# Designing a minibinder for a RinA family phage transcriptional regulator

Our target was a RinA family phage transcriptional regulator.

Target sequence: MSIIWKYLDKRSAAVDALKDYSSMKFIIEHTDDEIKAAYEKMGGVSSPQSDGMPRTHNPHAVEDRMIKGIEEIDVLKERYRQAVEYMAWFLPAWEELSEDERYVLEAFYGDGNEYGSSVIYKIADHFHIEQSSAYNKKNRALHHLTILLFGKS

Starting binder sequence: SAELREIDRLFLEVLPLQDELFDLGAEGVPADSPEVQRVIREIERVAAKLERAFERAGRSDELTEEQAGEVREDREFMQEFVRLLRRAAQ

Co-folded model of the target and the binder:
Amino acid sequence: MSIIWKYLDKRSAAVDALKDYSSMKFIIEHTDDEIKAAYEKMGGVSSPQSDGMPRTHNPHAVEDRMIKGIEEIDVLKERYRQAVEYMAWFLPAWEELSEDERYVLEAFYGDGNEYGSSVIYKIADHFHIEQSSAYNKKNRALHHLTILLFGKS
Amino acid sequence: SAELREIDRLFLEVLPLQDELFDLGAEGVPADSPEVQRVIREIERVAAKLERAFERAGRSDELTEEQAGEVREDREFMQEFVRLLRRAAQ
């Protein structure tokens, strides 16, 4: 396989990693709250009960809620493990980049809904440079990140 | 400055070619295909012009330290990109 094709595959994977960053951060920051919510649906939290509480007990209803809750929690825990593993790999490379490099890559590949021309104007204005230079800053930053994540080709 | 404008003009020429190469790679087109080899040759042609423009800009005393730094980084990236292309063509 040609060395350029190996590089292009790695470059594409680095872009995917950049696009996933905010989602992985959200998972790490909020999974505990989601687990708590799943636990409450299982009836795992004690609370004072009001008048009019159901008077019948159905062992299958309780068991069904617990099975469903355990399955949901297992999914949440696996997503969390994957997000932690992602961050262990991604963050050392991300932190090695300069502030300028991180700014450019966040603008291009972060949570923004803006497309390239709008992002290019923002970057060019921020650095007081031409549009072609803003594209080059993005390409240089992405190349550096690709090497940090996957090594030289 | 005249040097930076020349570099900008040449980048406007090479950037679409780089994007075309990225698209061909994403589509899985073989590296030895006529279309890929044509794009590589065009990129190398413009890169040679860019290298001379980078050298002229490097000798200019009209650039700020920041501008000179940007030119140096652009030159290094283009040299690395051309190195990758030459290995693909072999």

Every structure we will discuss, and every gain, loss or tie, was computed rather than measured.

## Step 1: L15R

We began with L15R, putting a positive charge on the binder's first helix. The starting design, our first reference, had no reliable placement on the target, so its contacts were unknown. The substitution was predicted to be neutral, and the reference stayed. R15 lay against target Y135, perhaps using its hydrocarbon stem much as leucine would.

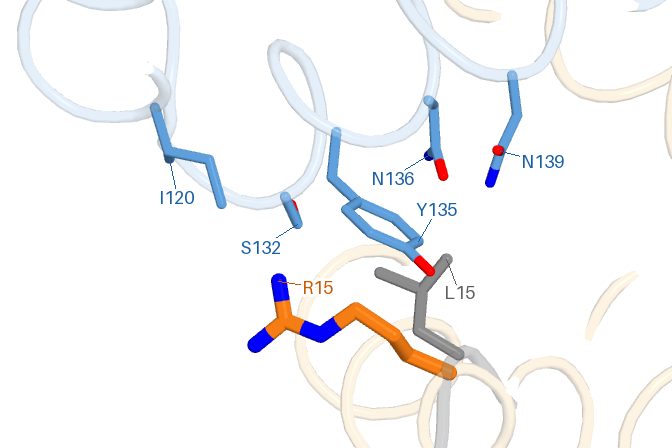
L15R near target S132, Y135 and N136, with the old side chain gray, the new one orange and target residues blue. Here and below, any dashes link polar atoms that lie close in one sampled model; the description keeps to bonds found in a majority of the models.

## Step 2: F22M

Next, F22M exchanged a first-helix aromatic ring, its partners unknown, for a flexible chain. This came out behind in the prediction and was dropped. With neither design clearly docked, contacts could not tell us why.

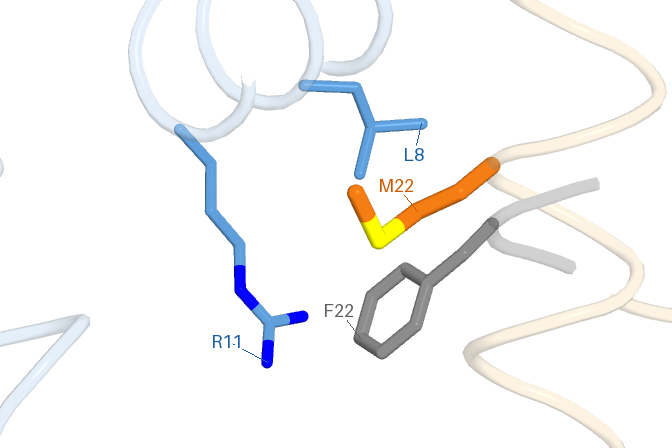
F22M beside target L8 and R11.

## Step 3: F11V/L21F

F11V/L21F removed one ring from the first helix and added another farther along, again without known contacts. The pair was predicted to be deleterious. Its binding mode remained unresolved, and we could not separate the two effects.

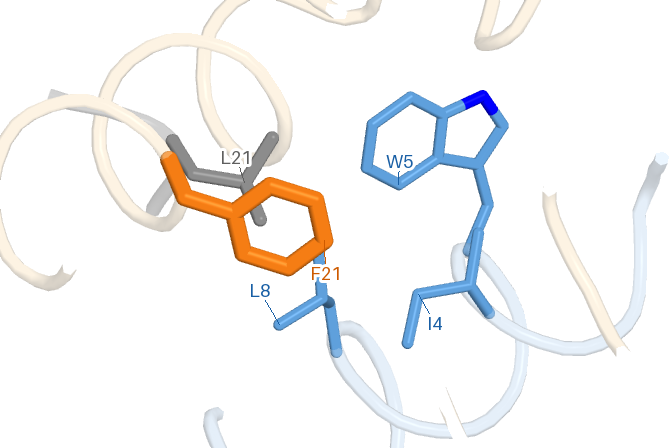
L21F with target I4, W5 and L8.

## Step 4: A31M/E73Q

A31M/E73Q lengthened a binder loop residue and neutralized a third-helix acid, neither with an established partner. The modelled interaction got weaker, and no dependable structure emerged to explain it.

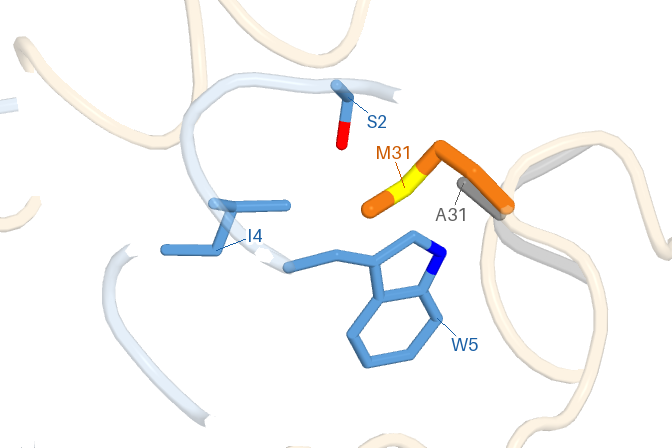
A31M near target S2, I4 and W5.

## Step 5: F77N

Still on the starting design, F77N replaced a third-helix ring of unknown role with a small polar amide. The prediction put it behind. Losing hydrophobic surface may have mattered, but the placement was too uncertain to say.

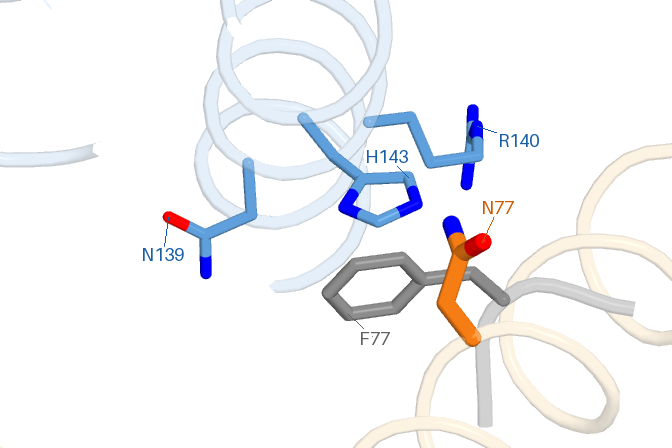
F77N alongside target N139, R140 and H143.

## Step 6: E80D/R87E

E80D/R87E shortened one acid and reversed a positive charge on the third helix, where contacts were still undefined. The pair came out ahead in the prediction and became the reference.

Now we had a readable interface: binder D80 formed a salt bridge with target K152, and binder E87 rested against target I3. A more negative helix plausibly suited this lysine- and arginine-bearing site, though neither substitution could take the credit alone.

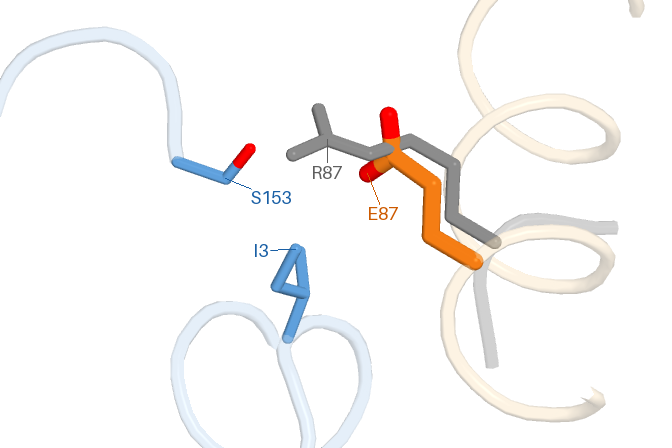
R87E with target I3 and S153.

## Step 7: L84R

In the new reference, L84 on the binder's third helix packed against target Y7. What about L84R? The modelled interaction got much weaker, and the binder lost its defined placement. A charged group was probably a poor substitute for leucine's nonpolar packing.

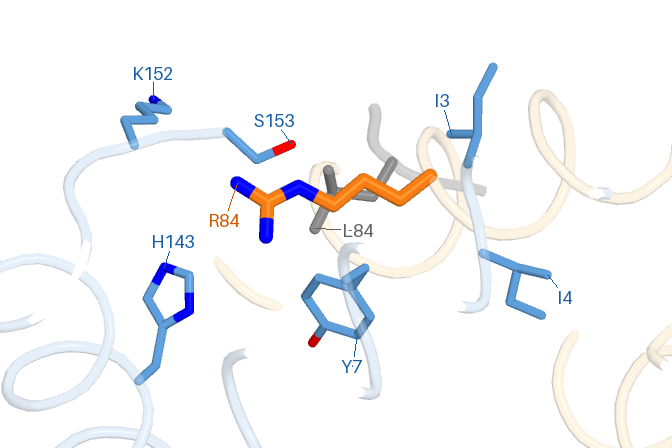
L84R among target I3, I4, Y7 and K152.

## Step 8: L15A/F22L

L15A/F22L trimmed two binder residues: L15, which touched target S132 and Y135, and F22, which touched target L8 and R11. Together they were predicted to be damaging. No trustworthy arrangement remained, possibly because the first helix had less surface to pack with.

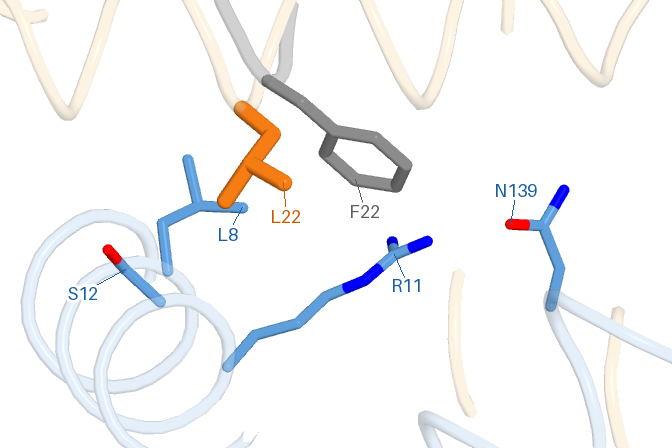
F22L near target L8, R11, S12 and N139.

## Step 9: F77Y/L84Q

Binder F77 sat against target N139, R140 and H143, while binder L84 met target Y7. F77Y/L84Q made both positions more polar. This design came out far behind in the prediction, without a settled binding mode. From this step alone, we could not assign the loss to either substitution.

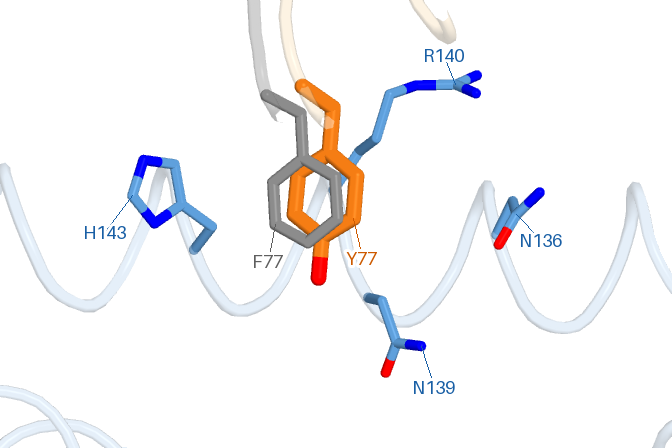
F77Y with target N136, N139, R140 and H143.

## Step 10: F22Y

F22Y added a hydroxyl to the binder ring contacting target L8 and R11. It was predicted to be tolerated, with no clear gain, so the reference kept phenylalanine. Y22 retained both partners, suggesting that the ring did the work.

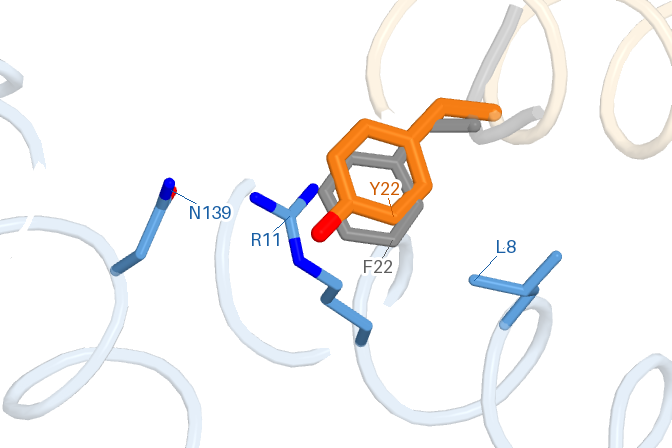
F22Y beside target L8, R11 and N139.

## Step 11: L15A/F77E

L15A/F77E shortened the leucine on target S132 and Y135, and replaced the ring on target N139, R140 and H143 with an acid. The combination was predicted to be strongly deleterious, and the docking became uncertain. You might expect glutamate to suit a nearby arginine, but lost packing at either position could have outweighed that attraction.

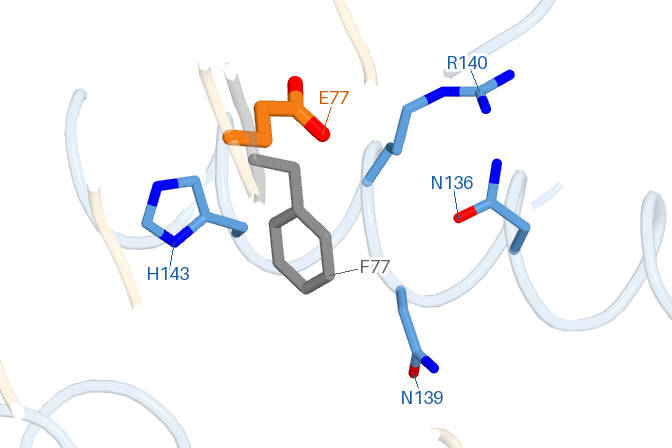
F77E near target N139, R140 and H143.

## Step 12: F77Y

Here F77Y came alone, at the ring touching target N139, R140 and H143. The modelled interaction got much stronger, and this became our reference.

Y77 kept the same neighbours, so the contacts did not explain the size of the gain. Perhaps its hydroxyl suited those polar surroundings while the ring preserved packing. Looking back, this pointed to L84Q as the liability in step 9.

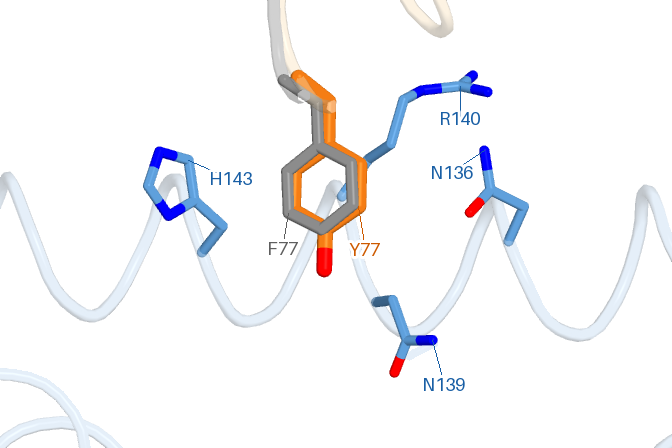
F77Y amid target N136, N139, R140 and H143.

## Step 13: D74A/L84M

D74A/L84M altered two third-helix residues. Binder D74 had hydrogen-bonded to target N136 and formed a salt bridge with target R140; binder L84 had leaned on target Y7. The prediction placed the pair far behind.

A74 only grazed the old partners, while M84 still met Y7. Elsewhere, binder D19 gained a hydrogen bond to target Y135, and a close approach between two acids, binder D8 and target E130, disappeared. Losing the polar bonds of D74 plausibly outweighed these benefits, although methionine may also have contributed.

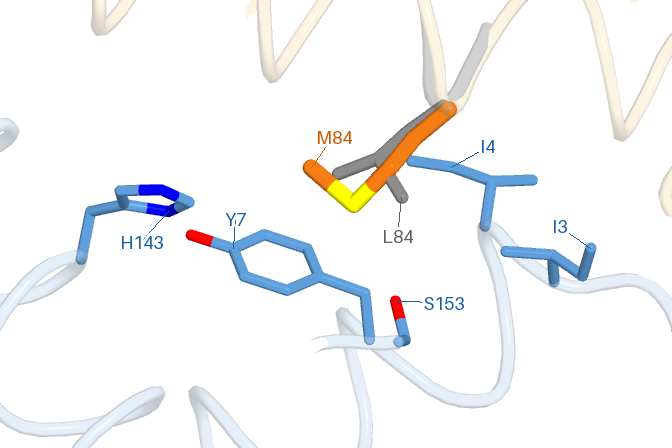
L84M near target I3, I4 and Y7.

## Step 14: Y77E

Y77E put an acid in place of the tyrosine lying on target N139, R140 and H143. It was predicted to be severely damaging, and the binder could no longer be placed reliably. This supported the idea that the site preferred a broad ring to a charge partner for R140.

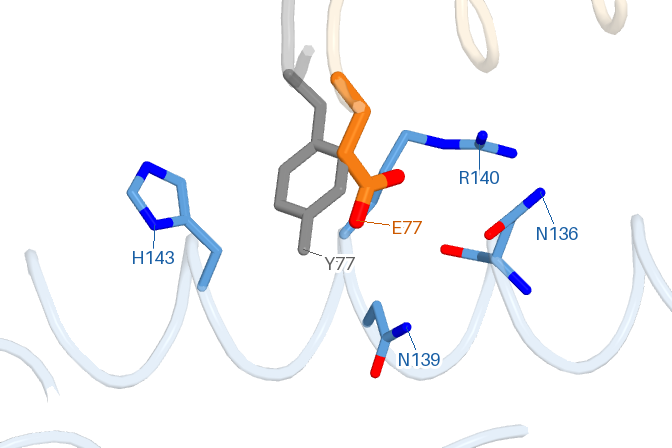
Y77E beside target N139, R140 and H143.

## Step 15: L12F/F22Y

L12F/F22Y enlarged binder L12, which contacted target S132, and binder F22, which contacted target L8 and R11. The modelled interaction got far weaker. Y22 kept its partners, but F12 scarcely reached S132. Since F22Y had been neutral on an earlier reference, a poorly fitting F12 seemed the likelier cause, though it was never tested alone.

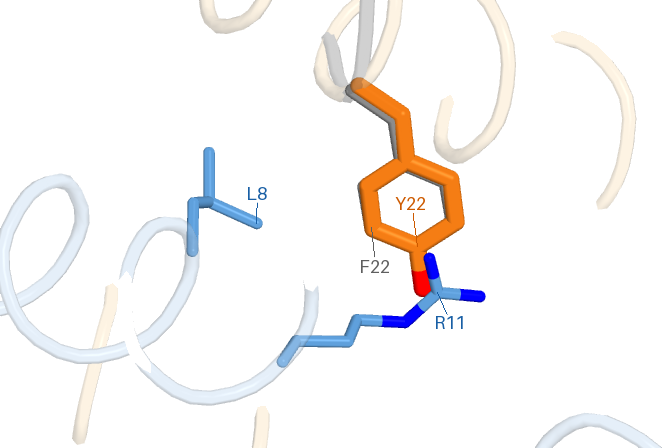
F22Y with target L8 and R11.

## Step 16: L84F

L84F exchanged the leucine against target Y7 for an aromatic ring. This came out far behind in the prediction, leaving no convincing arrangement. Hydrophobicity alone was apparently insufficient; leucine's size and shape probably mattered too.

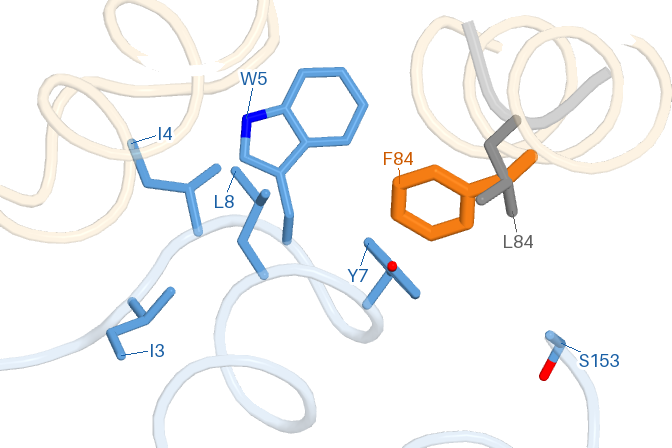
L84F among target I3, I4, Y7 and L8.

## Step 17: A31V

A31V added two methyl groups to the binder loop residue touching target W5. It was predicted to be beneficial and became the reference.

V31 touched target S2 as well as W5. Binder L21 gained packing against target I4 as binder A88 lost it, and binder R83 gained a hydrogen bond to the backbone of target S153. A compact, branched side chain may have seated the loop more snugly. Methionine in step 4 was longer, but also came with another substitution on a different reference.

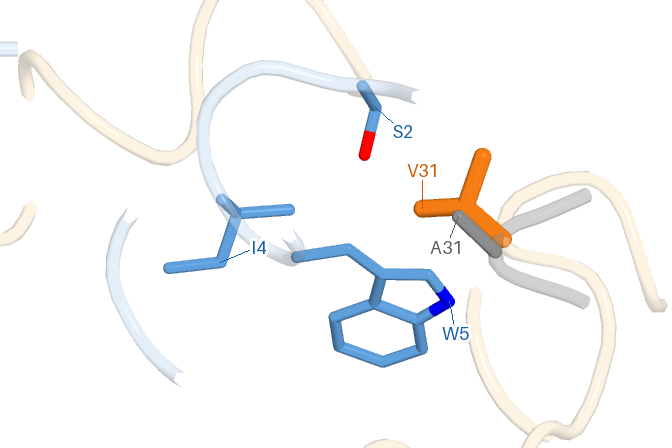
A31V beside target S2, I4 and W5.

## What this target wants from a binder

Our best design carried A31V/F77Y/E80D/R87E. It came out far ahead of the start in the prediction, with a confidently modelled interface.

Final binder sequence: SAELREIDRLFLEVLPLQDELFDLGAEGVPVDSPEVQRVIREIERVAAKLERAFERAGRSDELTEEQAGEVREDREYMQDFVRLLREAAQ

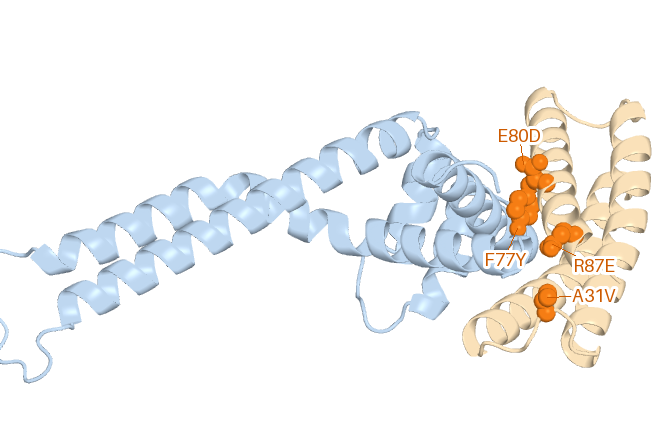
The final complex, with the target pale blue, the binder pale orange and side chains differing from the start as orange spheres.

So what should you take away? On the binder's third helix, the predictions favored tyrosine at 77, against target N139, R140 and H143, and leucine at 84, against target Y7. Acids accompanied them: binder E70, E73 and D74 formed salt bridges with target R140. Binder D80 and E87, favored as a pair, ended up hydrogen-bonded to target H143 and the backbone of target I3, respectively.

Elsewhere on the binder, the predictions favored an aromatic ring at 22, against target L8 and R11, and valine at 31, which joined binder L21, V29 and V36 around target W5. Binder leucines 12 and 15 remained against target S132, though the evidence for needing leucine there was less direct.

Finally, the predictions argued against removing the ring at binder position 22 or 77, and against charged, polar or aromatic replacements at 84. More tentatively, because they came in pairs, they disfavored stripping the acid from 74 or enlarging 12.